# Tuning a nanobody against polyhydroxyalkanoic acid synthase

The target is a bacterial polyhydroxyalkanoic acid synthase, possibly a single domain of it.

Target sequence: MSEPVTVDIPHKLGKAEARRRVEQGFGKLADFIPGGSVTQHAWTGDSLSFTVEGMGQRIAARLDIAEDKVHAVVDLPPFLALFADKIRGKLAKEGPRLLE

Starting nanobody, numbered sequentially along the chain: EVQLVESGGGLVQPGGSLRLSCAASGFTFEEYPMSWVRQAPGKGLEWVATISEDGSRADYVDSVKGRFTISRDNAKKSLYLQMNSLRAEDTAVYYCAAFVPDENGPFRLRLYRGQGTLVTVSS

Computed backbone of the complex, before any changes:
């Protein structure tokens, strides 16, 4: 099991609005993999867990909604494990677009 | 412009071997992990293998472990795939691939690939 990529995405929306925007927008994360699609998702409290499938691989992710940030945890499949540092950098820099 | 040009495909018998090559240009090849992906007739893209920037680590899809070896030569900007013990199920167009952050989305990783090289494993 590879170590997950984690990123904090700051916001000033408050928990309720951030949760709403995440719920409306998380499906865009399927574009992370060419041909990717969300195959399941579930809320547990203020945490959204979901799976993206593509290229014969599965990415599991979790978004934890807090008052001033969204904490993202992404379990990279083997084909992306060696890209982890570049993915972490991209998510940290571009993460706020998830809440737009 | 990123360019990836695959070569070395052909018709081989089951149990045979084939070595694929990929020439890269238009980007700093040695700064990126590189992958092979494949597409069987009528099916979607499937990841095959990835090699780290310096070549020290490699990962493979389970179905090719022990049979395929990915390698790279950063001085020649080249990526290779040695395929041994080939099976009919390995028949596909093979693409040399790089996953690069796409500036059009916060969580989008763009796939660059060439035109591919066809490998046919048949009696």
């Amino acid at each position: 099991m590879s170590e997950p990529v984690t990123v904090d995405i700051p916001h000033k929306l408050g928990k309720a609005e951030a949760r709403r925007r995440v719920e409306q927008g998380f499906g865009k994360l399927a574009d992370f993999i060419p041909g990717g699609s969300v195959t399941q998702h579930a809320w547990t409290g203020d945490s959204l867990s979901f799976t993206v499938e593509g290229m014969g691989q599965r990415i599991a992710a979790r978004l934890d909604i807090a008052e001033d940030k969204v904490h993202a945890v992404v379990d990279l499949p083997p084909f992306l494990a060696l890209f982890a540092d570049k993915i972490r950098g991209k998510l940290a820099k571009e993460g706020p677009r998830l809440l737009e | 412009e990123v360019q990836l040009v695959e070569s070395g495909g052909g018709l081989v018998q089951p149990g045979g071997s084939l070595r694929l090559s990929c020439a890269a240009s238009g980007f700093t090849f040695e700064e990126y992990p590189m992958s092979w992906v494949r597409q069987a007739p009528g099916k979607g893209l499937e990841w095959v293998a990835t090699i780290s920037e310096d070549g020290s680590r490699a990962d493979y899809v389970d179905s090719v472990k022990g049979r395929f070896t990915i390698s790279r030569d950063n001085a020649k900007k080249s990526l290779y795939l040695q395929m041994n013990s080939l099976r009919a199920e390995d028949t596909a167009v093979y693409y040399c691939a790089a996953f690069v952050p796409d500036e059009n989305g916060p969580f989008r990783l763009r796939l660059y690939r060439g035109q591919g090289t066809l490998v046919t494993v048949s009696s």

All structures and outcomes described here are a model's predictions, unverified by experiment.

## 1. What do p.Pro106Asp and p.Leu111Lys do in the binder's CDR3 loop?

The pair is predicted to be tolerated, without benefit, so the starting design remains the current lead. Pro106 rests against target Glu94, whereas Asp106 forms a salt bridge with target Lys90 but sits near Glu94's negative charge. Attraction and repulsion may cancel. Lys111 keeps leucine's contact with target Pro34.

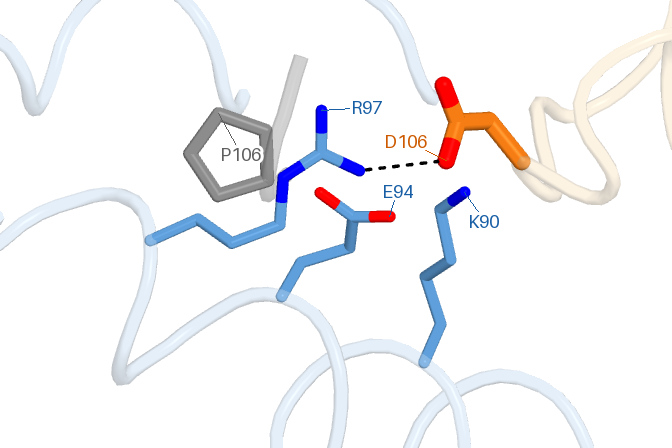
The p.Pro106Asp change near target Lys90, Glu94 and Arg97 (blue), with the old side chain gray, the new one orange and the old binder overlaid on the new pose. Throughout, dashed lines are the polar contacts of just the one model drawn; the discussion ignores those that don't recur across predictions.

## 2. How does CDR3 respond to p.Phe107Tyr and p.Arg108Asn?

The design ranks level with the current lead and is set aside. Binder Phe107 lies in a greasy patch of target Leu29, Phe32, Leu91, Gly95 and Leu98. In a shifted pose, Tyr107 instead meets target Lys93 and makes a backbone hydrogen bond to Lys90. Asn108 loses arginine's salt bridge to target Asp31. New contacts, such as binder Phe99 with target Phe32, may compensate.

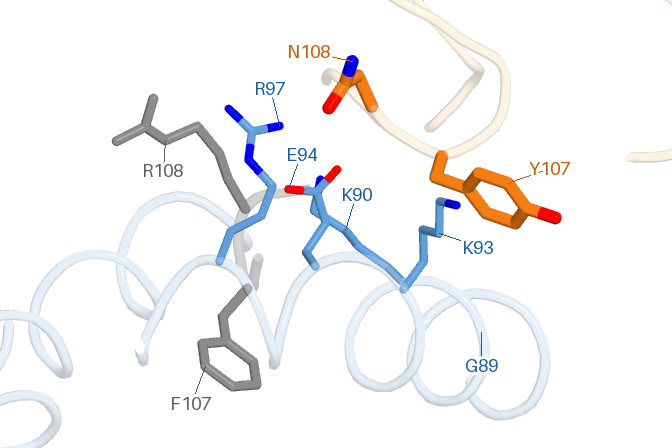
The p.Phe107Tyr and p.Arg108Asn changes near target Lys90, Lys93 and Glu94, with the old binder overlaid on the new pose.

## 3. What if p.Arg108Asn comes with p.Pro101Gln?

Predicted binding hardly moves, and neither change is kept. In CDR3, Gln101 reaches target Lys90, where proline has no lasting partner. Asn108 still touches target Asp31 but lacks the charge for a salt bridge, which suggests that the bridge is dispensable.

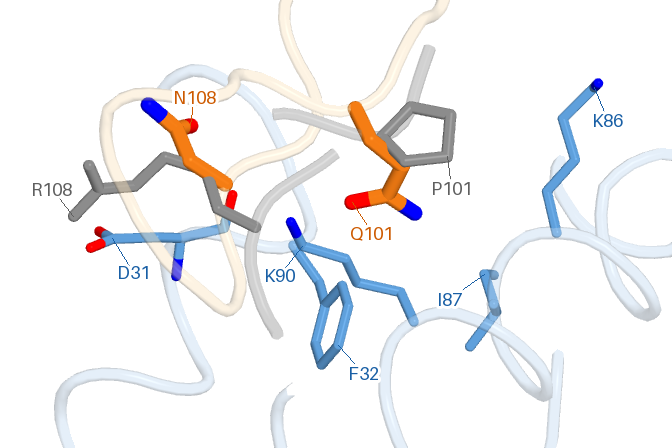
The p.Pro101Gln and p.Arg108Asn changes with target Asp31, Phe32 and Lys90.

## 4. What follows from p.Gly105Asp and p.Phe107Gly?

By the model, this variant is about as likely to bind as the current lead, which stays. Removing the ring at binder position 107 gives up the greasy patch. Nearby in CDR3, Asp105 turns glycine's glancing contact with target Arg97 into a salt bridge, perhaps offsetting the loss, though it also approaches the like-charged target Glu94.

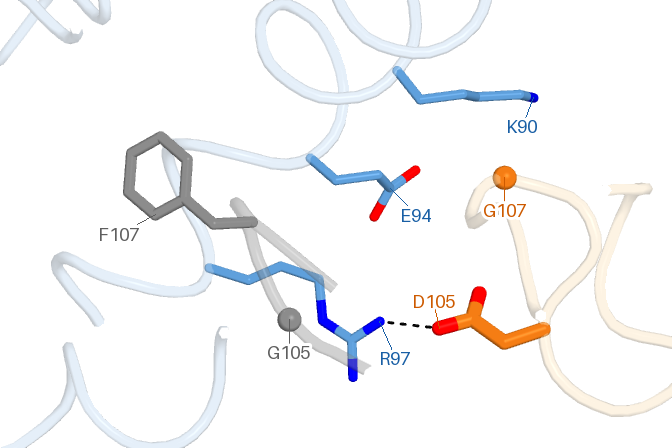
The p.Gly105Asp and p.Phe107Gly changes near target Lys90, Glu94 and Arg97, with the old binder overlaid on the new pose.

## 5. How do p.Gly105Thr and p.Phe107Val compare?

They are predicted to be neutral and are not adopted. Valine, hydrophobic but shorter than phenylalanine, retains target Leu29 and Phe32 while losing the rest of the patch. Thr105 only grazes target Lys90, much as glycine does.

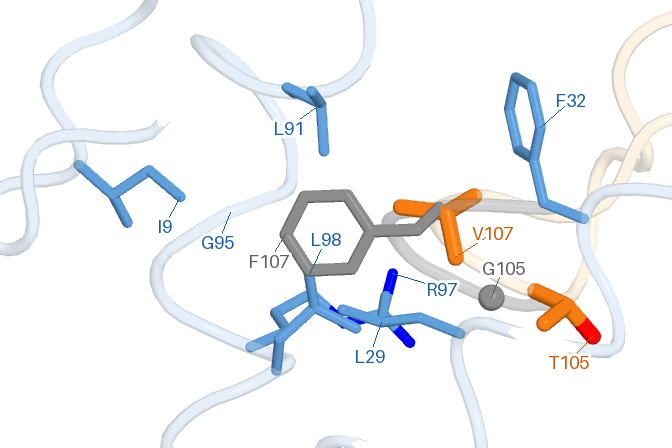
The p.Gly105Thr and p.Phe107Val changes with target Leu29, Phe32, Leu91 and Leu98.

## 6. What about two amides, p.Gly105Asn and p.Phe107Asn?

The ranking is essentially unchanged, so the current lead stands. Polar Asn107 leaves the greasy patch for target Glu94, and Asn105 finds no regular partner. Other binder residues may make up the difference, as Leu109 gains target Lys90 and Leu111 gains target Met55.

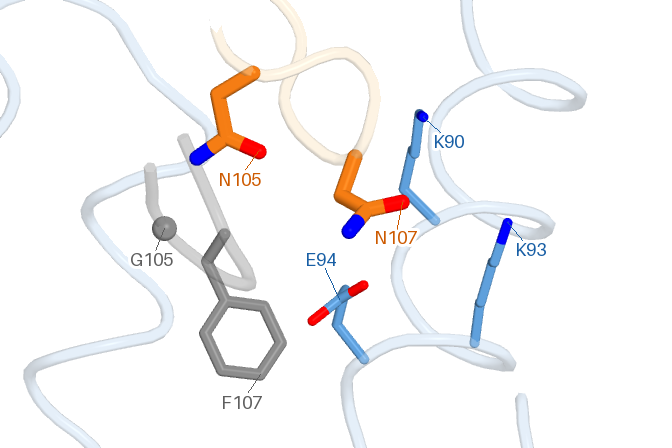
The p.Gly105Asn and p.Phe107Asn changes near target Lys90, Lys93 and Glu94, with the old binder overlaid on the new pose.

## 7. Where do p.Gly105Asp and p.Phe107Leu leave the design?

It is expected to bind about as well as before, and is not carried forward. Leu107 lies against target Glu94 instead of the patch, and Asp105 makes no consistent contact this time. The contacts do not explain why losing the ring costs so little.

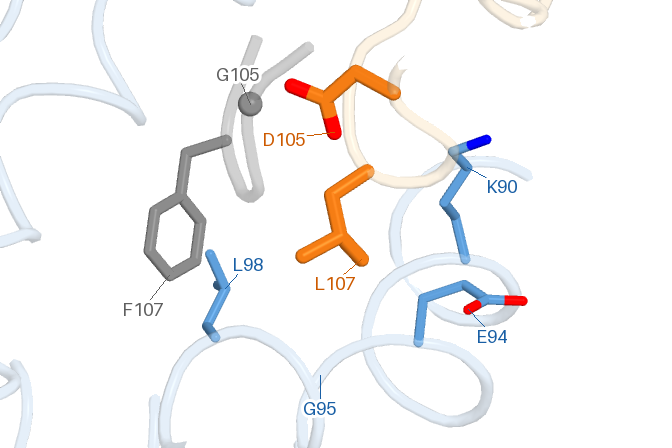
The p.Gly105Asp and p.Phe107Leu changes near target Lys90, Glu94 and Leu98, with the old binder overlaid on the new pose.

## 8. What happens with p.Glu31Asp in CDR1 and p.Leu109Arg in CDR3?

This pair is predicted to weaken binding and is dropped. In the current lead, binder Glu31 makes a backbone hydrogen bond to target Lys86, and binder Leu109 nestles against target Phe32 and Ile87. A charged arginine plausibly suits those nonpolar partners poorly, but the model cannot place the variant reliably, so its contacts are unknown.

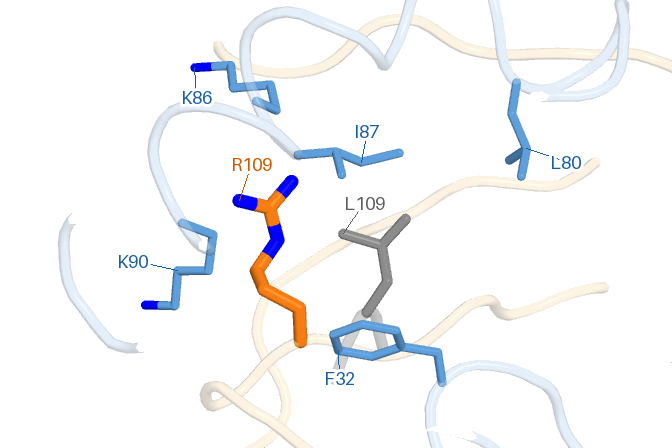
The p.Leu109Arg change with target Phe32, Lys86, Ile87 and Lys90.

## 9. How does p.Leu109Arg fare alongside p.Gly105Lys?

The design ranks worse, leaving the current lead in place. Again its placement is too uncertain to read. Gly105 has little contact to lose, and both weaker designs share Arg109, so suspicion falls on replacing the hydrophobic leucine, although that change is never tested alone.

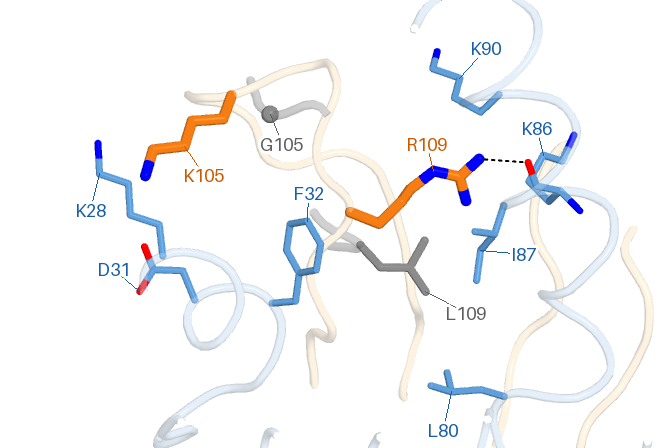
The p.Gly105Lys and p.Leu109Arg changes with target Asp31, Phe32, Ile87 and Lys90.

## 10. What is the effect of p.Ala58Phe and p.Arg108Gln?

The changes are predicted to be tolerated, with no gain to keep. In CDR2, Phe58 merely brushes target Leu82, as alanine does. The pose moves, and position 108 trades its salt bridge with target Asp31 for contact with target Arg97. A new backbone hydrogen bond between binder framework residue Leu45 and target Gly56 may balance the exchange.

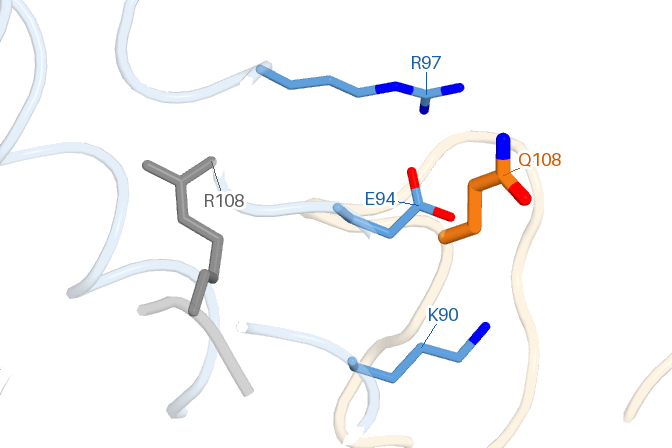
The p.Arg108Gln change near target Lys90, Glu94 and Arg97, with the old binder overlaid on the new pose.

## 11. What comes of pairing p.Gly105Lys with p.Leu111Met?

The pair is predicted to strengthen binding, and this design becomes the current lead. Locally, little differs: Lys105 skims target Lys90, and Met111 takes over leucine's contact with target Pro34. However, binder Leu109 gains a backbone-to-backbone hydrogen bond with target Asp31. Flexible methionine may help CDR3 settle against the target, but the credit cannot be assigned to either change alone.

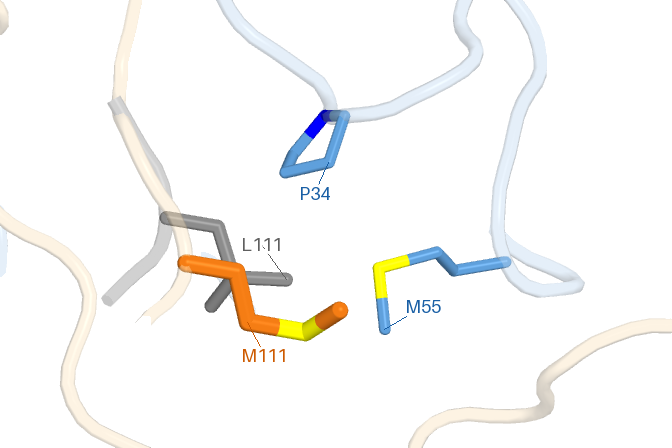
The p.Leu111Met change beside target Pro34 and Met55.

## 12. What do p.Glu31Met and p.Ser52Thr do to the current lead?

They leave predicted binding much the same and are not retained. In this background, binder position 31 has no persistent contact as either glutamate or methionine. In CDR2, Thr52 touches target Leu82 just as serine does, so its extra methyl group seems to add little.

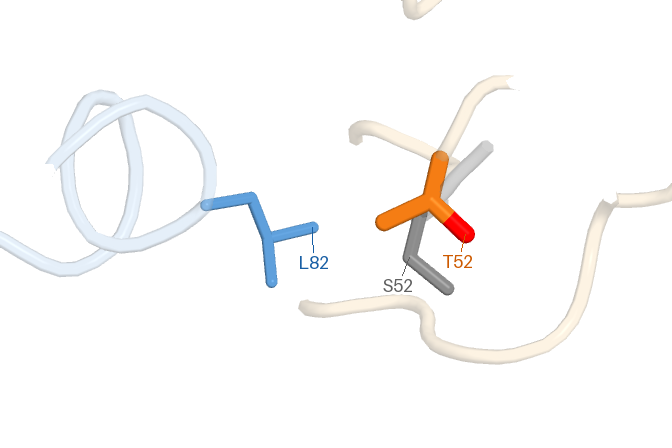
The p.Ser52Thr change beside target Leu82.

## 13. How do p.Glu31Asp and p.Pro101Phe play out?

The result is expected to be a much stronger binder and takes over as the current lead. Where Pro101 has no stable partner, Phe101 contacts target Phe32, Lys86, Ile87 and Lys90. An aromatic ring suits this mix of hydrophobic groups and long lysine carbon chains. Binder Leu109 also gains target Phe32 and Phe79, while some contacts vanish, including a salt bridge from binder Glu53 to target Lys86.

Binder Asp31, like the glutamate before it, does not engage the target. Phe101 is therefore the likelier source of the gain, though no variant isolates it.

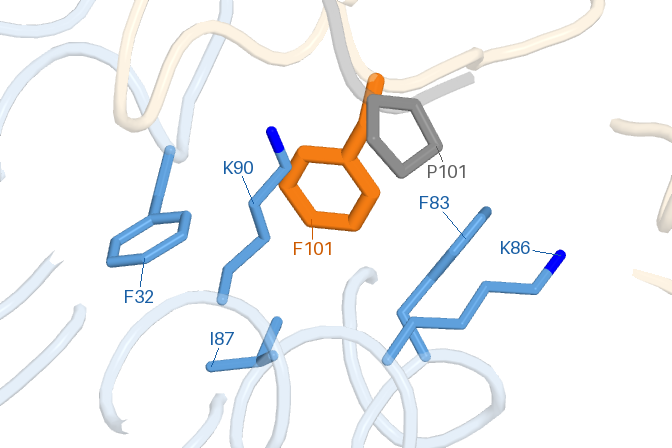
The p.Pro101Phe change among target Phe32, Lys86, Ile87 and Lys90.

## 14. What happens when CDR3 takes p.Phe99Ile and p.Met111Asp?

The combination is predicted to be highly damaging and is discarded. Binder Phe99 spans target Pro34, Met55, Phe79 and Phe83, but the smaller isoleucine reaches only the two phenylalanines. Asp111 still meets target Pro34, now putting a charge against a nonpolar ring. Either change could contribute, and binder Leu109 also loses target Phe79.

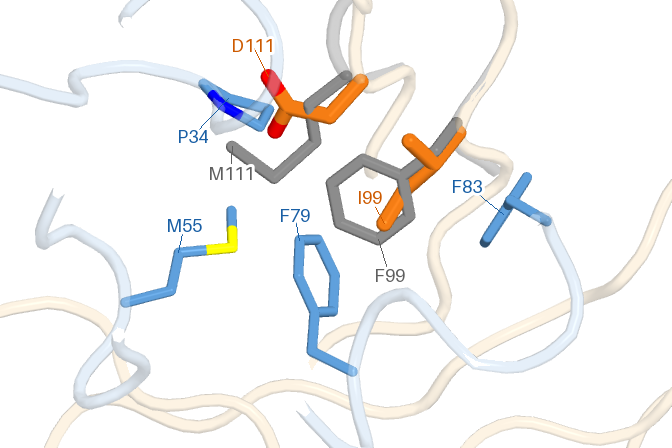
The p.Phe99Ile and p.Met111Asp changes with target Pro34, Met55, Phe79 and Phe83.

## 15. What about p.Thr50Arg with p.Phe99Leu?

By the model, this design is far less likely to bind, so the current lead holds. In CDR2, Arg50 keeps threonine's contact with target Leu82, adds Phe79 and hydrogen-bonds to the backbone of target Pro78. Yet Leu99 loses target Pro34 and Met55, and binder Leu109 again loses target Phe79. The repeated pattern suggests that Phe99's reach matters, though a bulky, charged Arg50 may carry its own cost.

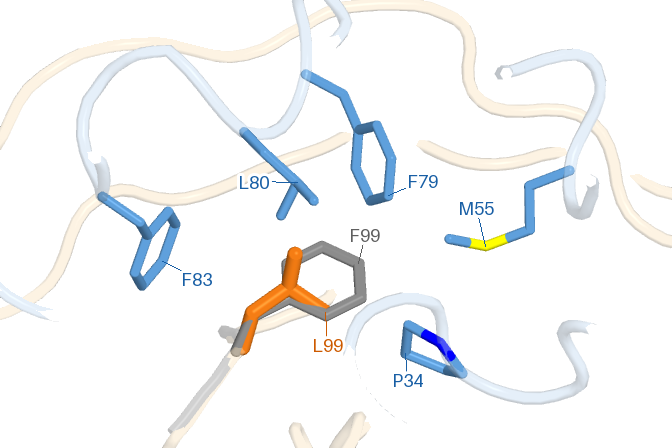
The p.Phe99Leu change with target Pro34, Met55, Phe79 and Phe83.

## 16. How do two acids, p.Asn104Asp and p.Met111Glu, affect CDR3?

They are predicted to weaken binding and are left behind. Binder position 104 has no settled contact before or after. Glu111 stays against target Pro34, so lost contacts do not explain the drop. Together with step 14, this hints that negative charge is unwelcome at 111, perhaps because a carboxylate is costly to shield from water.

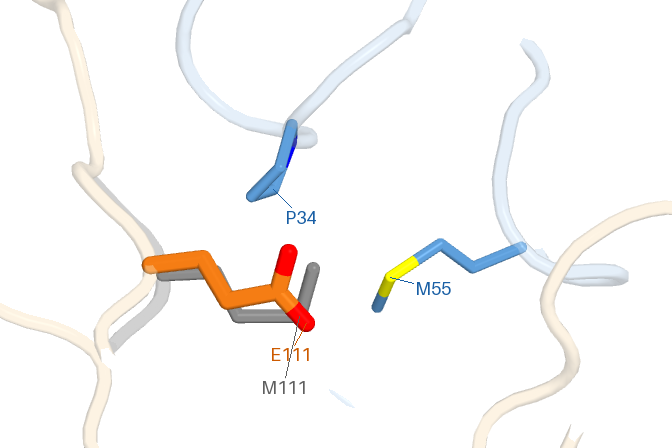
The p.Met111Glu change beside target Pro34 and Met55.

## 17. Where does a design with p.Asp59Ile and p.Phe107Leu rank?

It ranks worse than the current lead and is not kept. In CDR2, Ile59 firms up aspartate's faint contacts with target Pro78 and Leu82, while binder Ser52 loses Leu82. Leu107 keeps target Phe32 and Glu94 and adds Lys90, but gives up Lys28, Leu29, Leu91 and Leu98. Since step 7 tolerates the same leucine, either the ring matters more in this background or the accompanying changes make the difference.

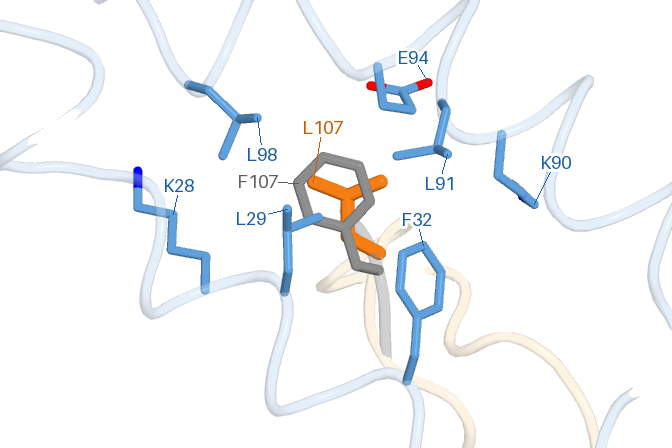
The p.Phe107Leu change with target Leu29, Phe32, Leu91, Glu94 and Leu98.

## 18. What do p.Phe101Trp and p.Pro106Gly bring?

This variant is expected to be a weaker binder, and the current lead stays. Trp101 touches the same target residues as phenylalanine, so its bulk wins no new partner. Gly106 exchanges proline's contacts with target Glu94 and Arg97 for a backbone hydrogen bond to Lys90, and binder Arg108 loses target Asp31. A floppier loop or a poorer fit of the larger ring could be responsible.

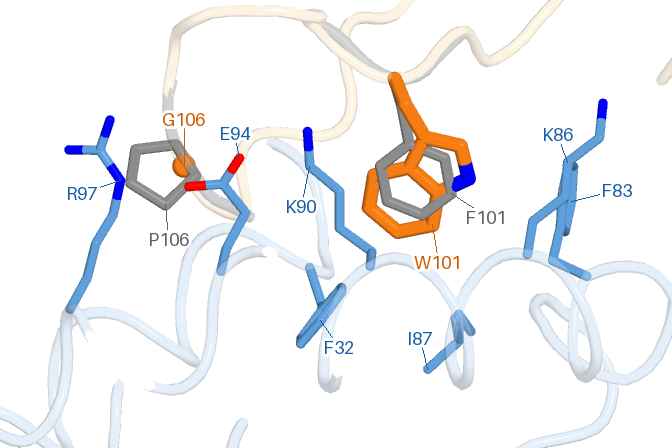
The p.Phe101Trp and p.Pro106Gly changes with target Phe32, Ile87, Lys90, Glu94 and Arg97.

## What does this target want from a binder?

The best design overall comes from step 13 and carries p.Glu31Asp, p.Pro101Phe, p.Gly105Lys and p.Leu111Met. It ranks far better than the start, and the model is confident about its interface.

Final sequence: EVQLVESGGGLVQPGGSLRLSCAASGFTFEDYPMSWVRQAPGKGLEWVATISEDGSRADYVDSVKGRFTISRDNAKKSLYLQMNSLRAEDTAVYYCAAFVFDENKPFRLRMYRGQGTLVTVSS

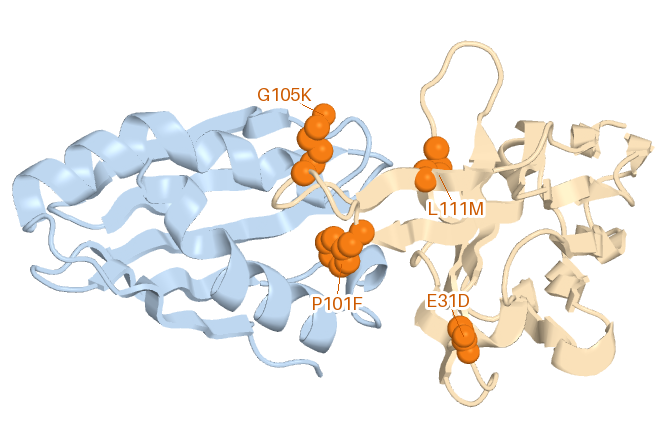
The whole final complex, with the target pale blue, the binder pale orange and the side chains that differ from the start as orange spheres.

The predictions favor a CDR3 that spreads hydrophobic side chains over a largely helical surface. Binder Phe99 covers target Pro34, Met55, Phe79 and Phe83, while binder Phe101 fits among target Phe32, Lys86, Ile87 and Lys90. Leucine at 109 adds nonpolar contact and a backbone hydrogen bond to target Asp31, and methionine at 111 suits target Pro34. Binder Phe107 covers the patch around target Leu29, Leu91 and Leu98. It is replaceable in the starting design but appears worth keeping in the final one, as does its neighbor Pro106.

Outside CDR3, binder Pro33 meets target Phe83, and binder Thr50, Ser52 and Arg57 surround target Leu82. Framework Trp47 lies against target Gln57, Pro78 and Phe79 and makes a backbone hydrogen bond to target Met55.

The predictions disfavor designs with a smaller aliphatic residue at 99, arginine at 109, an acid at 111, or tryptophan at 101 combined with glycine at 106. Because all changes come in pairs, each single-position lesson is an inference. Designs that add salt bridges at 105 or 106 rank no better, so the model's overall preference seems to be for well-fitted aromatic and nonpolar contact over extra charge pairs.